# Tuning a nanobody against MitTx-beta

The target is the basic phospholipase A2 homolog MitTx-beta from Micrurus tener tener: NLNQFRLMIKCTNDRVWADFVDYGCYCVARDSNTPVDDLDRCCQAQKQCYDEAVKVHGCKPLVMFYSFECRYLASDLDCSGNNTKCRNFVCNCDRTATLCILTATYNRNNHKIDPSRCQ

The starting binder is a nanobody (VHH): EVQLVESGGGLVQPGGSLRLSCAASGFTVSEAVMYWVRQAPGKGLEWVSEIRQYRGTTKYADSVEGRFTISRDNAKNTLYLQMNSLRPEDTAVYYCAKLLPVTSPFQPVSVSRGQGTLVTVSS

Predicted complex (target, then binder):
């Protein structure tokens, strides 16, 4: 669930979790129409990954637990310790989003934007 | 186009020092997660050091901690590795590297790297 995702961000990113909450139109775990920048597109892709987890695998990404290991060097995340398809899939959704966010530019002007911009 | 050009390698005696440079173009170094990696003869790639974007939190492999320092000069868009107290086991080709985006689940972490610069530590 989002607590594991928060811990992934904390492990890999110098920015605090609060900076990503209510970023753009999609971050975190929100649905919308148009992402506002590359970082927001990472969160859009995460939402799409969650939709696939629900539709194809019958998972519950927002409530289920999974485990991961944060590798000290190379900013990598290890999902291989998960022993169910849902845990492994949702962990990889969050890993992908975390690494995507890590490589995207953060635009302070896109944090807590007017909802009318998400039409 | 992303380009990374390493320089500063050479032959040095044990206990000596070298400073490696990595000139970057096509992106802003301070906005990327940057690494130094090395490859010793006949061995795989080894992660040496990391500097994170913006605040620049640094990390080091146990084998180099206390001896090597990663840094960057944002005005010159250049990454550095200061190597002190060099040992024969530090002999390797050193690469600077930029973390590449991961766009698919299960995709391995990958980096863009330069051609490398050879460091030889020998008597």
């Amino acid at each position: 669930n989002l607590n594991q995702f928060r811990l992934m961000i904390k492990c890999t990113n110098d920015r605090v979790w609060a900076d990503f909450v209510d970023y753009g139109c999609y971050c975190v775990a929100r649905d919308s129409n148009t992402p506002v920048d590359d970082l927001d597109r990472c969160c859009q892709a995460q939402k799409q990954c969650y939709d696939e987890a629900v539709k194809v695998h019958g998972c519950k990404p927002l409530v289920m637990f999974y485990s991961f290991e944060c590798r000290y060097l190379a900013s990598d995340l290890d999902c291989s310790g998960n022993n169910t398809k849902c845990r492994n899939f949702v962990c990889n959704c969050d890993r992908t989003a975390t690494l995507c966010i890590l490589t995207a530019t953060y635009n302070r002007n896109n944090h807590k934007i007017d909802p009318s911009r998400c039409q | 186009e992303v380009q990374l050009v390493e320089s500063g390698g050479g032959l040095v005696q044990p206990g000596g020092s070298l400073r490696l440079s990595c000139a970057a173009s096509g992106f802003t170094v301070s906005e990327a997660v940057m690494y130094w990696v090395r490859q010793a003869p006949g061995k795989g790639l080894e992660w040496v050091s990391e500097i994170r974007q913006y605040r620049g939190t640094t990390k080091y492999a146990d084998s180099v901690e206390g001896r090597f320092t990663i840094s960057r000069d944002n005005a010159k868009n250049t990454l550095y590795l200061q190597m002190n107290s060099l040992r024969p086991e530090d002999t390797a080709v050193y690469y600077c590297a930029k973390l590449l985006p991961v766009t698919s689940p299960f995709q391995p972490v990958s980096v863009s790297r330069g051609q490398g610069t050879l460091v030889t530590v020998s008597s």

Numbering is sequential along each chain and follows no antibody scheme. The site spans target loops around D14 and Y72 to S75, and a helical face including F89, T96 and L102. The binder's CDR2 meets the loops, while CDR3 runs along the helix.

Every structure and outcome here comes from computation, with no laboratory measurement. Each variant adds a mutation to the template, the best design so far, and is compared with it.

## Y to R at position 54

Y54 in CDR2 only grazes target T105 and Y106. What does a positive charge do here?

Prediction: Affinity is essentially unchanged, and Y54 stays. The arginine lies near target R15, but this peripheral position may leave enough water between the like charges to soften their repulsion.

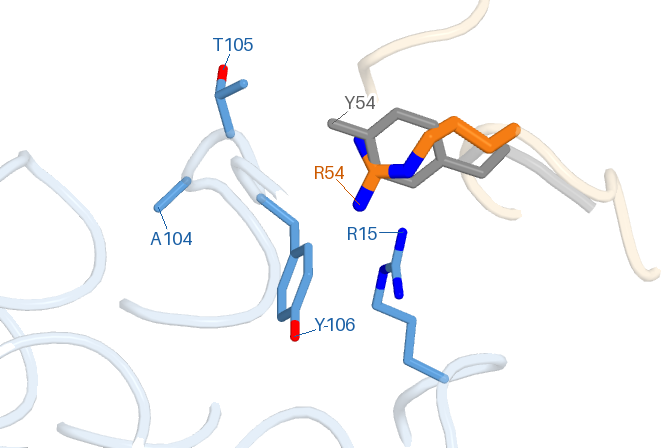
Y to R at position 54, with the old side chain gray, the new one orange, and target R15, T105 and Y106 blue. Each close-up shows one of several predicted models, with close polar atoms joined by dashes; the description keeps to bonds found in a majority of the models.

## V to I at position 33

V33 in CDR1 rests against target L102. How does one more carbon fare?

Prediction: Affinity decreases, so V33 remains. Isoleucine still meets target L102, but CDR2 loses hydrogen bonds to target A74 and D14. The extra bulk may nudge the binder out of register.

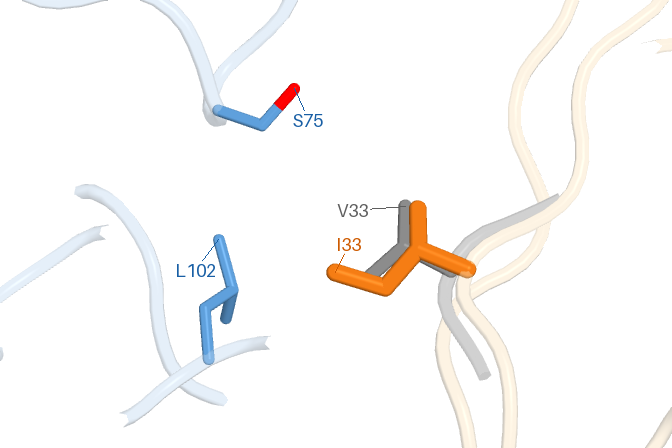
V to I at position 33, with target S75 and L102.

## Y to T at position 35

Binder Y35 lies against target A74 and hydrogen-bonds to its backbone. What happens without the ring?

Prediction: Affinity holds steady, and the template keeps Y35. Threonine makes no lasting target contact, but binder L99 now touches target A74, perhaps compensating.

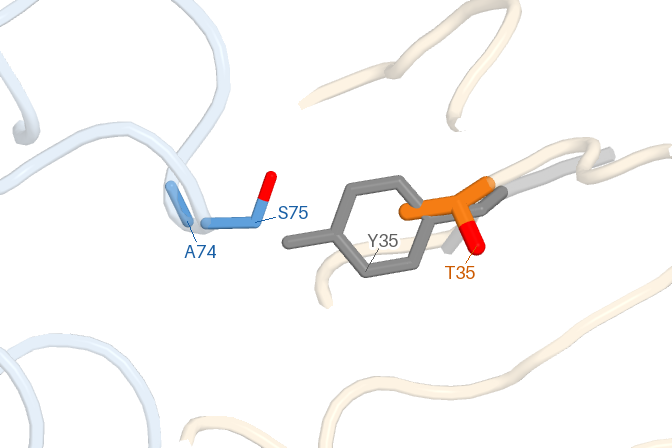
Y to T at position 35, with target A74 and S75.

## L to Y at position 99

The binder's L99, in CDR3, nestles against target L102 and T103. Does an aromatic ring suit this spot?

Prediction: Affinity decreases sharply, and leucine stays. The binder cannot be placed reliably, so no contacts explain the loss. Tyrosine may be too large or too polar.

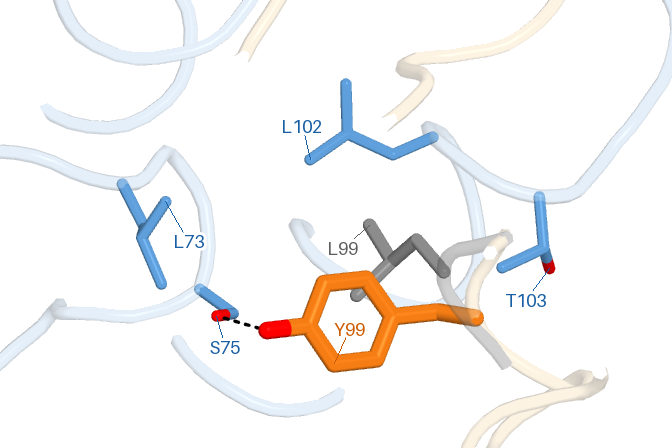
L to Y at position 99, with target L73, S75, L102 and T103.

## V to Y at position 111

V111 in CDR3 has no consistent contact with the target. What does a longer side chain change?

Prediction: Affinity increases, and Y111 enters the template. It hydrogen-bonds to target S75, probably because the ring carries a hydroxyl across a gap that valine cannot span. Binder E31 also gains a hydrogen bond to target T105.

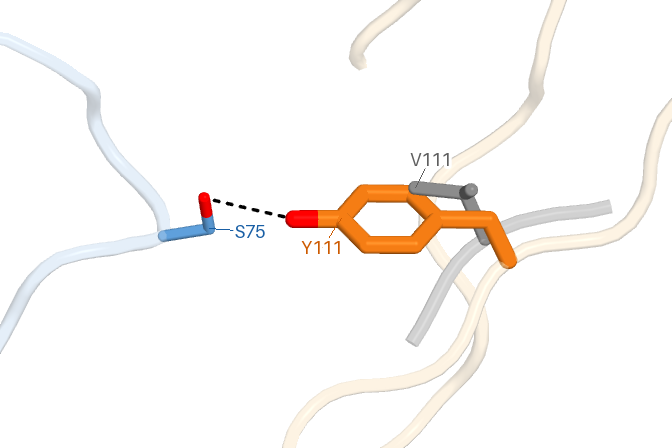
V to Y at position 111, with target S75.

## R to A at position 52

R52 in CDR2 hydrogen-bonds to the backbone of target C11 and Y72 and touches target T12 and A74. What follows from trimming it to a methyl group?

Prediction: Affinity decreases, and the variant is set aside. Alanine touches target D14 but likely replaces too little of arginine's bulk. CDR1 also loses contact with target L102 and T105.

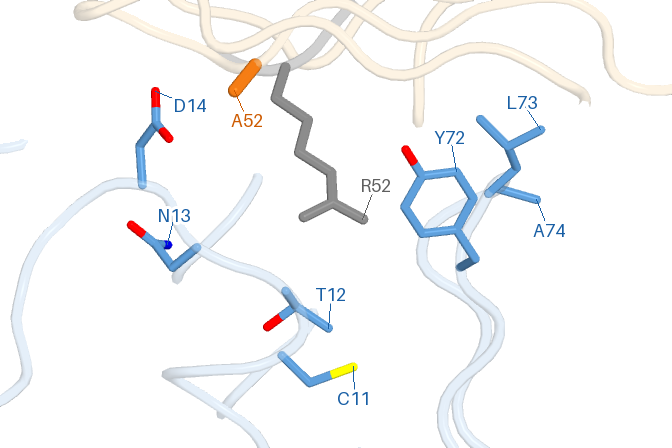
R to A at position 52, with target C11, T12, D14, Y72 and A74.

## F to N at position 106

F106 in CDR3 lies across target N88, F89 and N92. How does a small amide compare?

Prediction: Affinity stays about level, and F106 is retained. Asparagine holds no stable contact, which suggests that the ring contributes less than its packing implies.

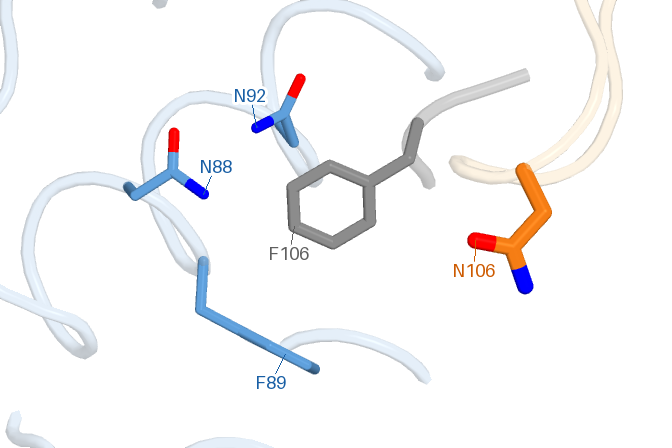
F to N at position 106, with target N88, F89 and N92.

## R to I at position 52

Binder R52 still bridges the backbones of target C11 and Y72. What if a branched hydrocarbon takes its place?

Prediction: Affinity increases slightly, and I52 is carried forward. Isoleucine sits against target D14, which binder Y54 and R55 now also engage. Alanine reaches D14 too, so the difference plausibly lies in isoleucine filling more space and supporting the loop.

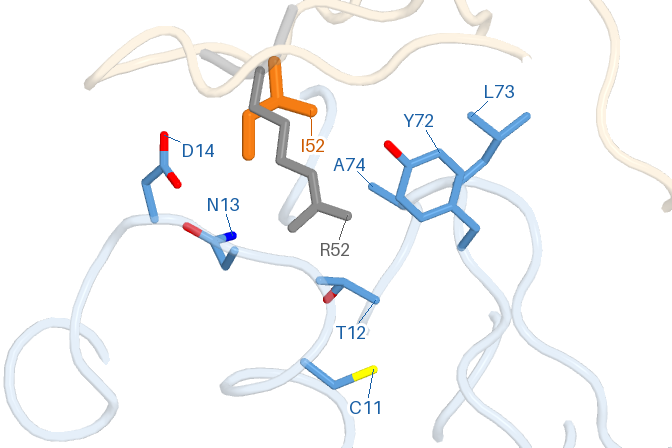
R to I at position 52, with target C11, T12, D14, Y72 and A74.

## S to T at position 104

The backbone of binder S104 hydrogen-bonds to target T96. Does an added methyl group matter?

Prediction: A slight increase in affinity brings T104 into the template. The contacts are unchanged and do not explain the gain, though a branched side chain might steady CDR3.

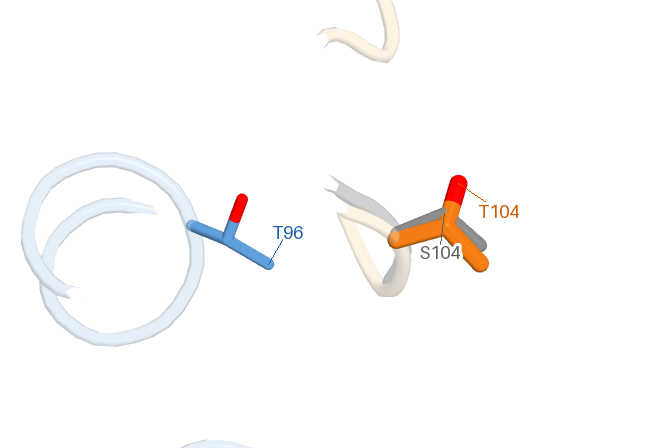
S to T at position 104, with target T96.

## E to Q at position 31

E31 in CDR1 touches target T105 and hydrogen-bonds to it. What does removing the charge do?

Prediction: There is no clear change in affinity, so E31 stays. Glutamine makes the same contacts, suggesting that a neutral polar group serves equally well.

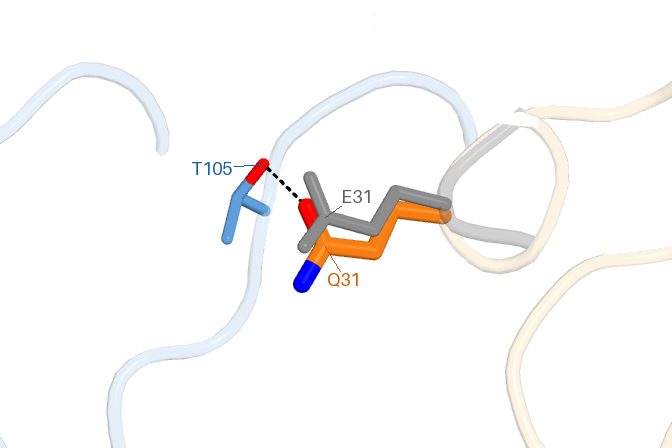
E to Q at position 31, with target T105.

## L to Q at position 99

Binder L99 now sits against target S75 and T103. How does a polar residue of similar size behave?

Prediction: A large decrease in affinity leaves leucine in place. Glutamine keeps the contact with target T103 but loses S75. Taken with the tyrosine variant, this points to a need for compact, nonpolar packing.

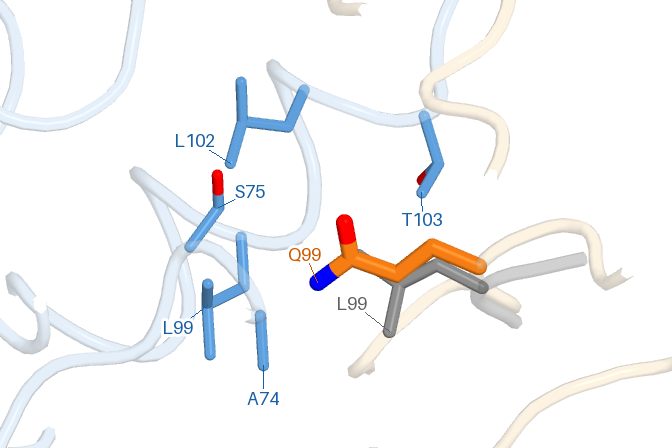
L to Q at position 99, with target S75, L102 and T103.

## K to Y at position 59

K59 in CDR2 lies along target Y72 and hydrogen-bonds to its backbone. What comes of putting a ring here?

Prediction: Affinity decreases steeply, and K59 is kept. Tyrosine touches target A74 instead, giving up both interactions with Y72. Lysine's flexible chain and terminal amine probably reach the backbone carbonyl in a way the rigid ring cannot.

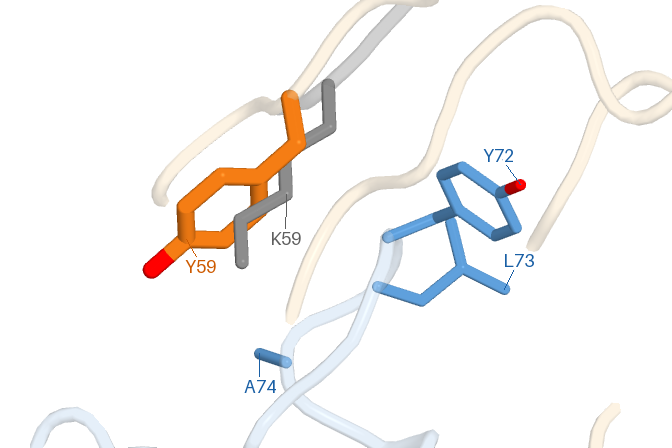
K to Y at position 59, with target Y72, L73 and A74.

## E to Y at position 50

Binder E50 contacts target L73 and A74, hydrogen-bonding to the latter's backbone. How does tyrosine fare beside this loop?

Prediction: The decrease in affinity is large, so E50 remains. Tyrosine bonds to the backbone of target Y72 and touches Y72 and L73, while binder I52 loses target D14. The ring may displace CDR2.

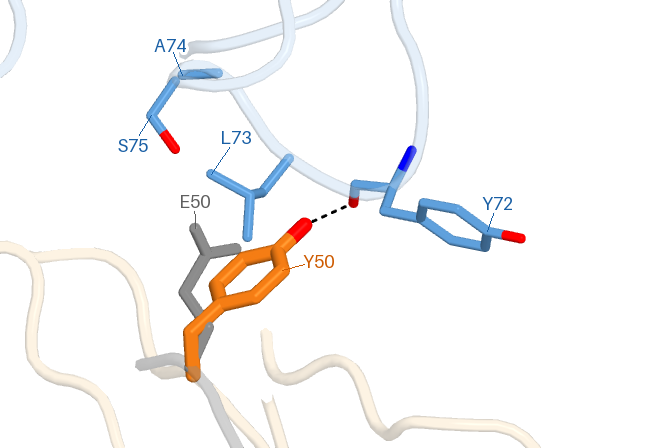
E to Y at position 50, with target Y72, L73, A74 and S75.

## P to A at position 101

P101 in CDR3 only brushes target T103. What does alanine do in its place?

Prediction: Affinity decreases greatly, and proline stays. Alanine brushes the same residue, so direct contacts do not account for the result. Proline restricts the backbone and may hold CDR3 in shape.

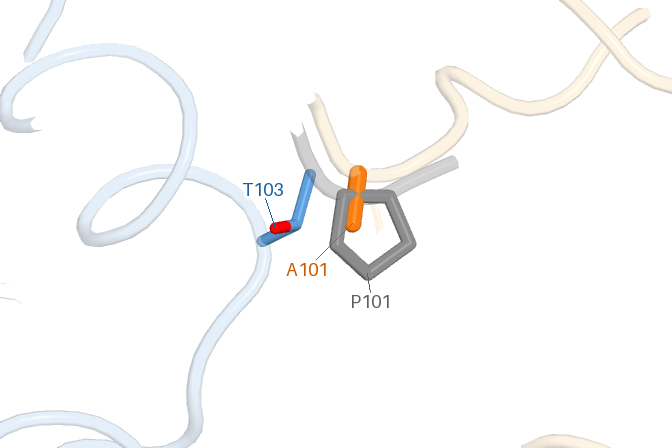
P to A at position 101, with target T103.

## Q to R at position 53

Q53 in CDR2 hydrogen-bonds to the backbone of target L102 and A104. How does a longer, charged donor compare?

Prediction: Affinity decreases sharply, and the template keeps Q53. Arginine retains those bonds, adds one to the backbone of target I101 and leans on L102. However, binder E31 loses target T105 and binder W47 loses target Y72, so accommodating arginine may disturb the wider interface.

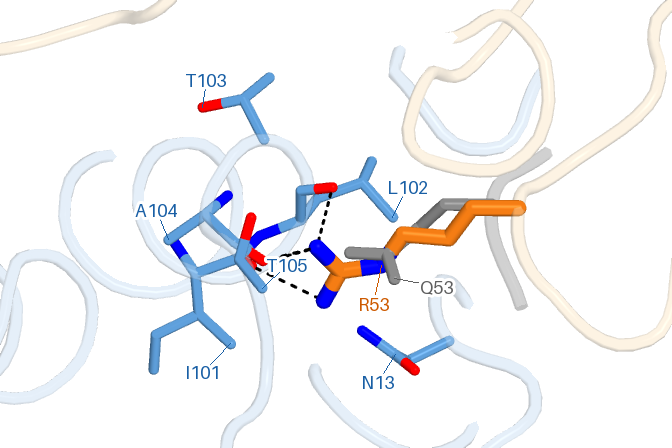
Q to R at position 53, with target I101, L102, A104 and T105.

## V to L at position 102

Binder V102 rests on target T96 and L99 in the helix. Does a larger hydrophobic residue make a difference?

Prediction: Affinity is much the same, and V102 stays. Leucine covers the same residues, so either side chain seems to satisfy this patch.

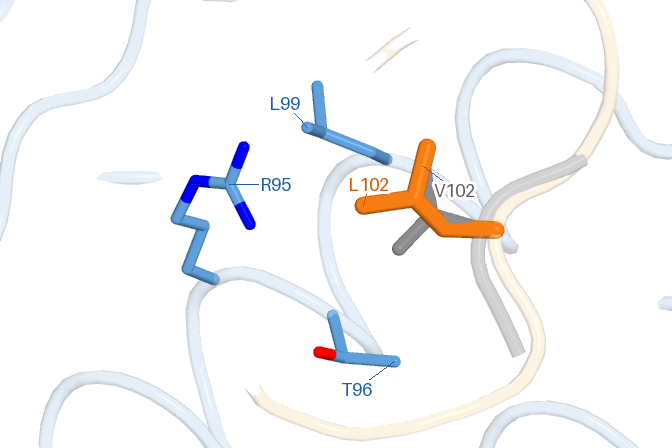
V to L at position 102, with target R95, T96 and L99.

## T to L at position 103

The binder's T103 makes only glancing contact with target T96. What happens when it becomes nonpolar?

Prediction: Affinity hardly moves, leaving the template as it is. Leucine skims target T96 and C100, probably burying too little surface to matter.

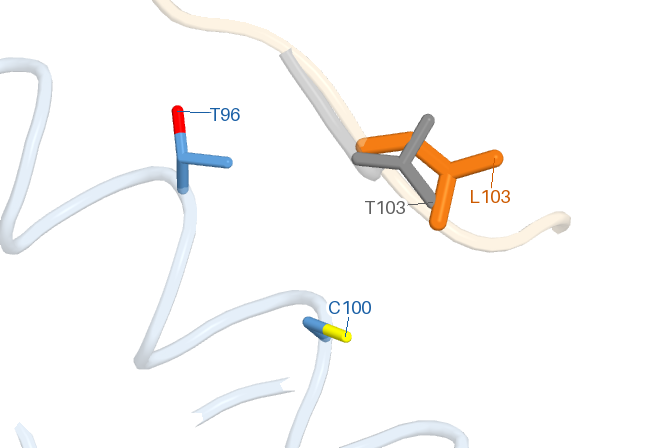
T to L at position 103, with target T96 and C100.

## P to S at position 105

P105 in CDR3 presses against target C49. How does a small polar residue behave here?

Prediction: Affinity shows a large decrease, and P105 is retained. Serine only grazes target C49, N92, R95 and T96. The mutation likely costs both nonpolar packing and loop rigidity.

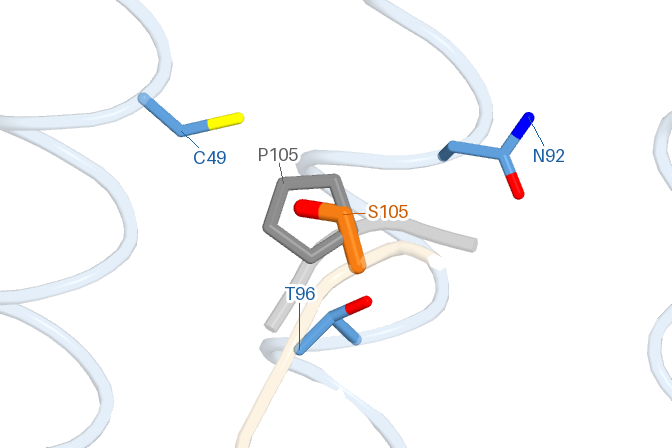
P to S at position 105, with target C49, N92 and T96.

## R to M at position 55

Binder R55 lies against target D14 and bonds to it through its own backbone. What is the effect of an uncharged chain?

Prediction: Affinity is about the same, so R55 stays. Methionine still touches target D14, though without the hydrogen bond, suggesting that charge pairing matters little here.

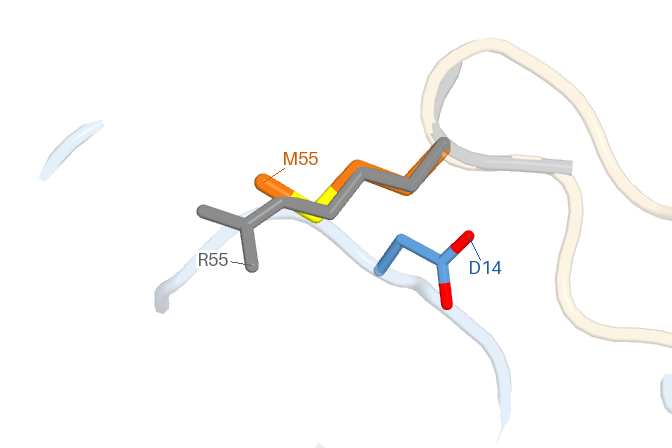
R to M at position 55, with target D14.

## The design with I52, T104 and Y111

The best design combines V to Y at position 111, R to I at position 52 and S to T at position 104. Its predicted affinity is far higher than the starting binder's, and its interface is modelled with confidence.

Its sequence is: EVQLVESGGGLVQPGGSLRLSCAASGFTVSEAVMYWVRQAPGKGLEWVSEIIQYRGTTKYADSVEGRFTISRDNAKNTLYLQMNSLRPEDTAVYYCAKLLPVTTPFQPVSYSRGQGTLVTVSS

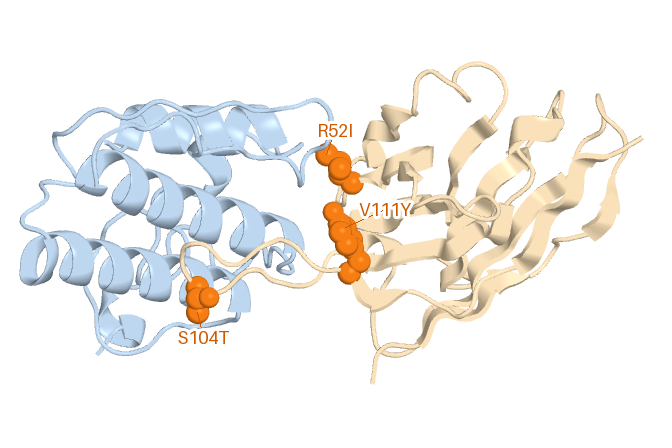
The final complex, with the target pale blue, the binder pale orange and the mutated side chains as orange spheres.

## What this target wants

Along the target loop from Y72 to S75, the predictions favor binder E50 and K59, flexible polar residues that reach the backbone, and Y111, which reaches target S75. Tyrosine is best avoided at binder positions 50 and 59. Beside target D14, they favor a branched hydrophobic residue at binder position 52, where alanine seems too small.

Toward the target helix, the predictions favor valine over isoleucine at binder position 33, glutamine over arginine at 53, and leucine over tyrosine or glutamine at 99. In CDR3 they strongly favor keeping P101 and P105, probably for loop shape, and slightly prefer threonine at 104.

Binder positions 31, 35, 54, 55, 102, 103 and 106 each tolerate the one substitution tried. Overall, predicted affinity seems to depend more on preserving the fit across both loops and helix than on adding contacts at any single position.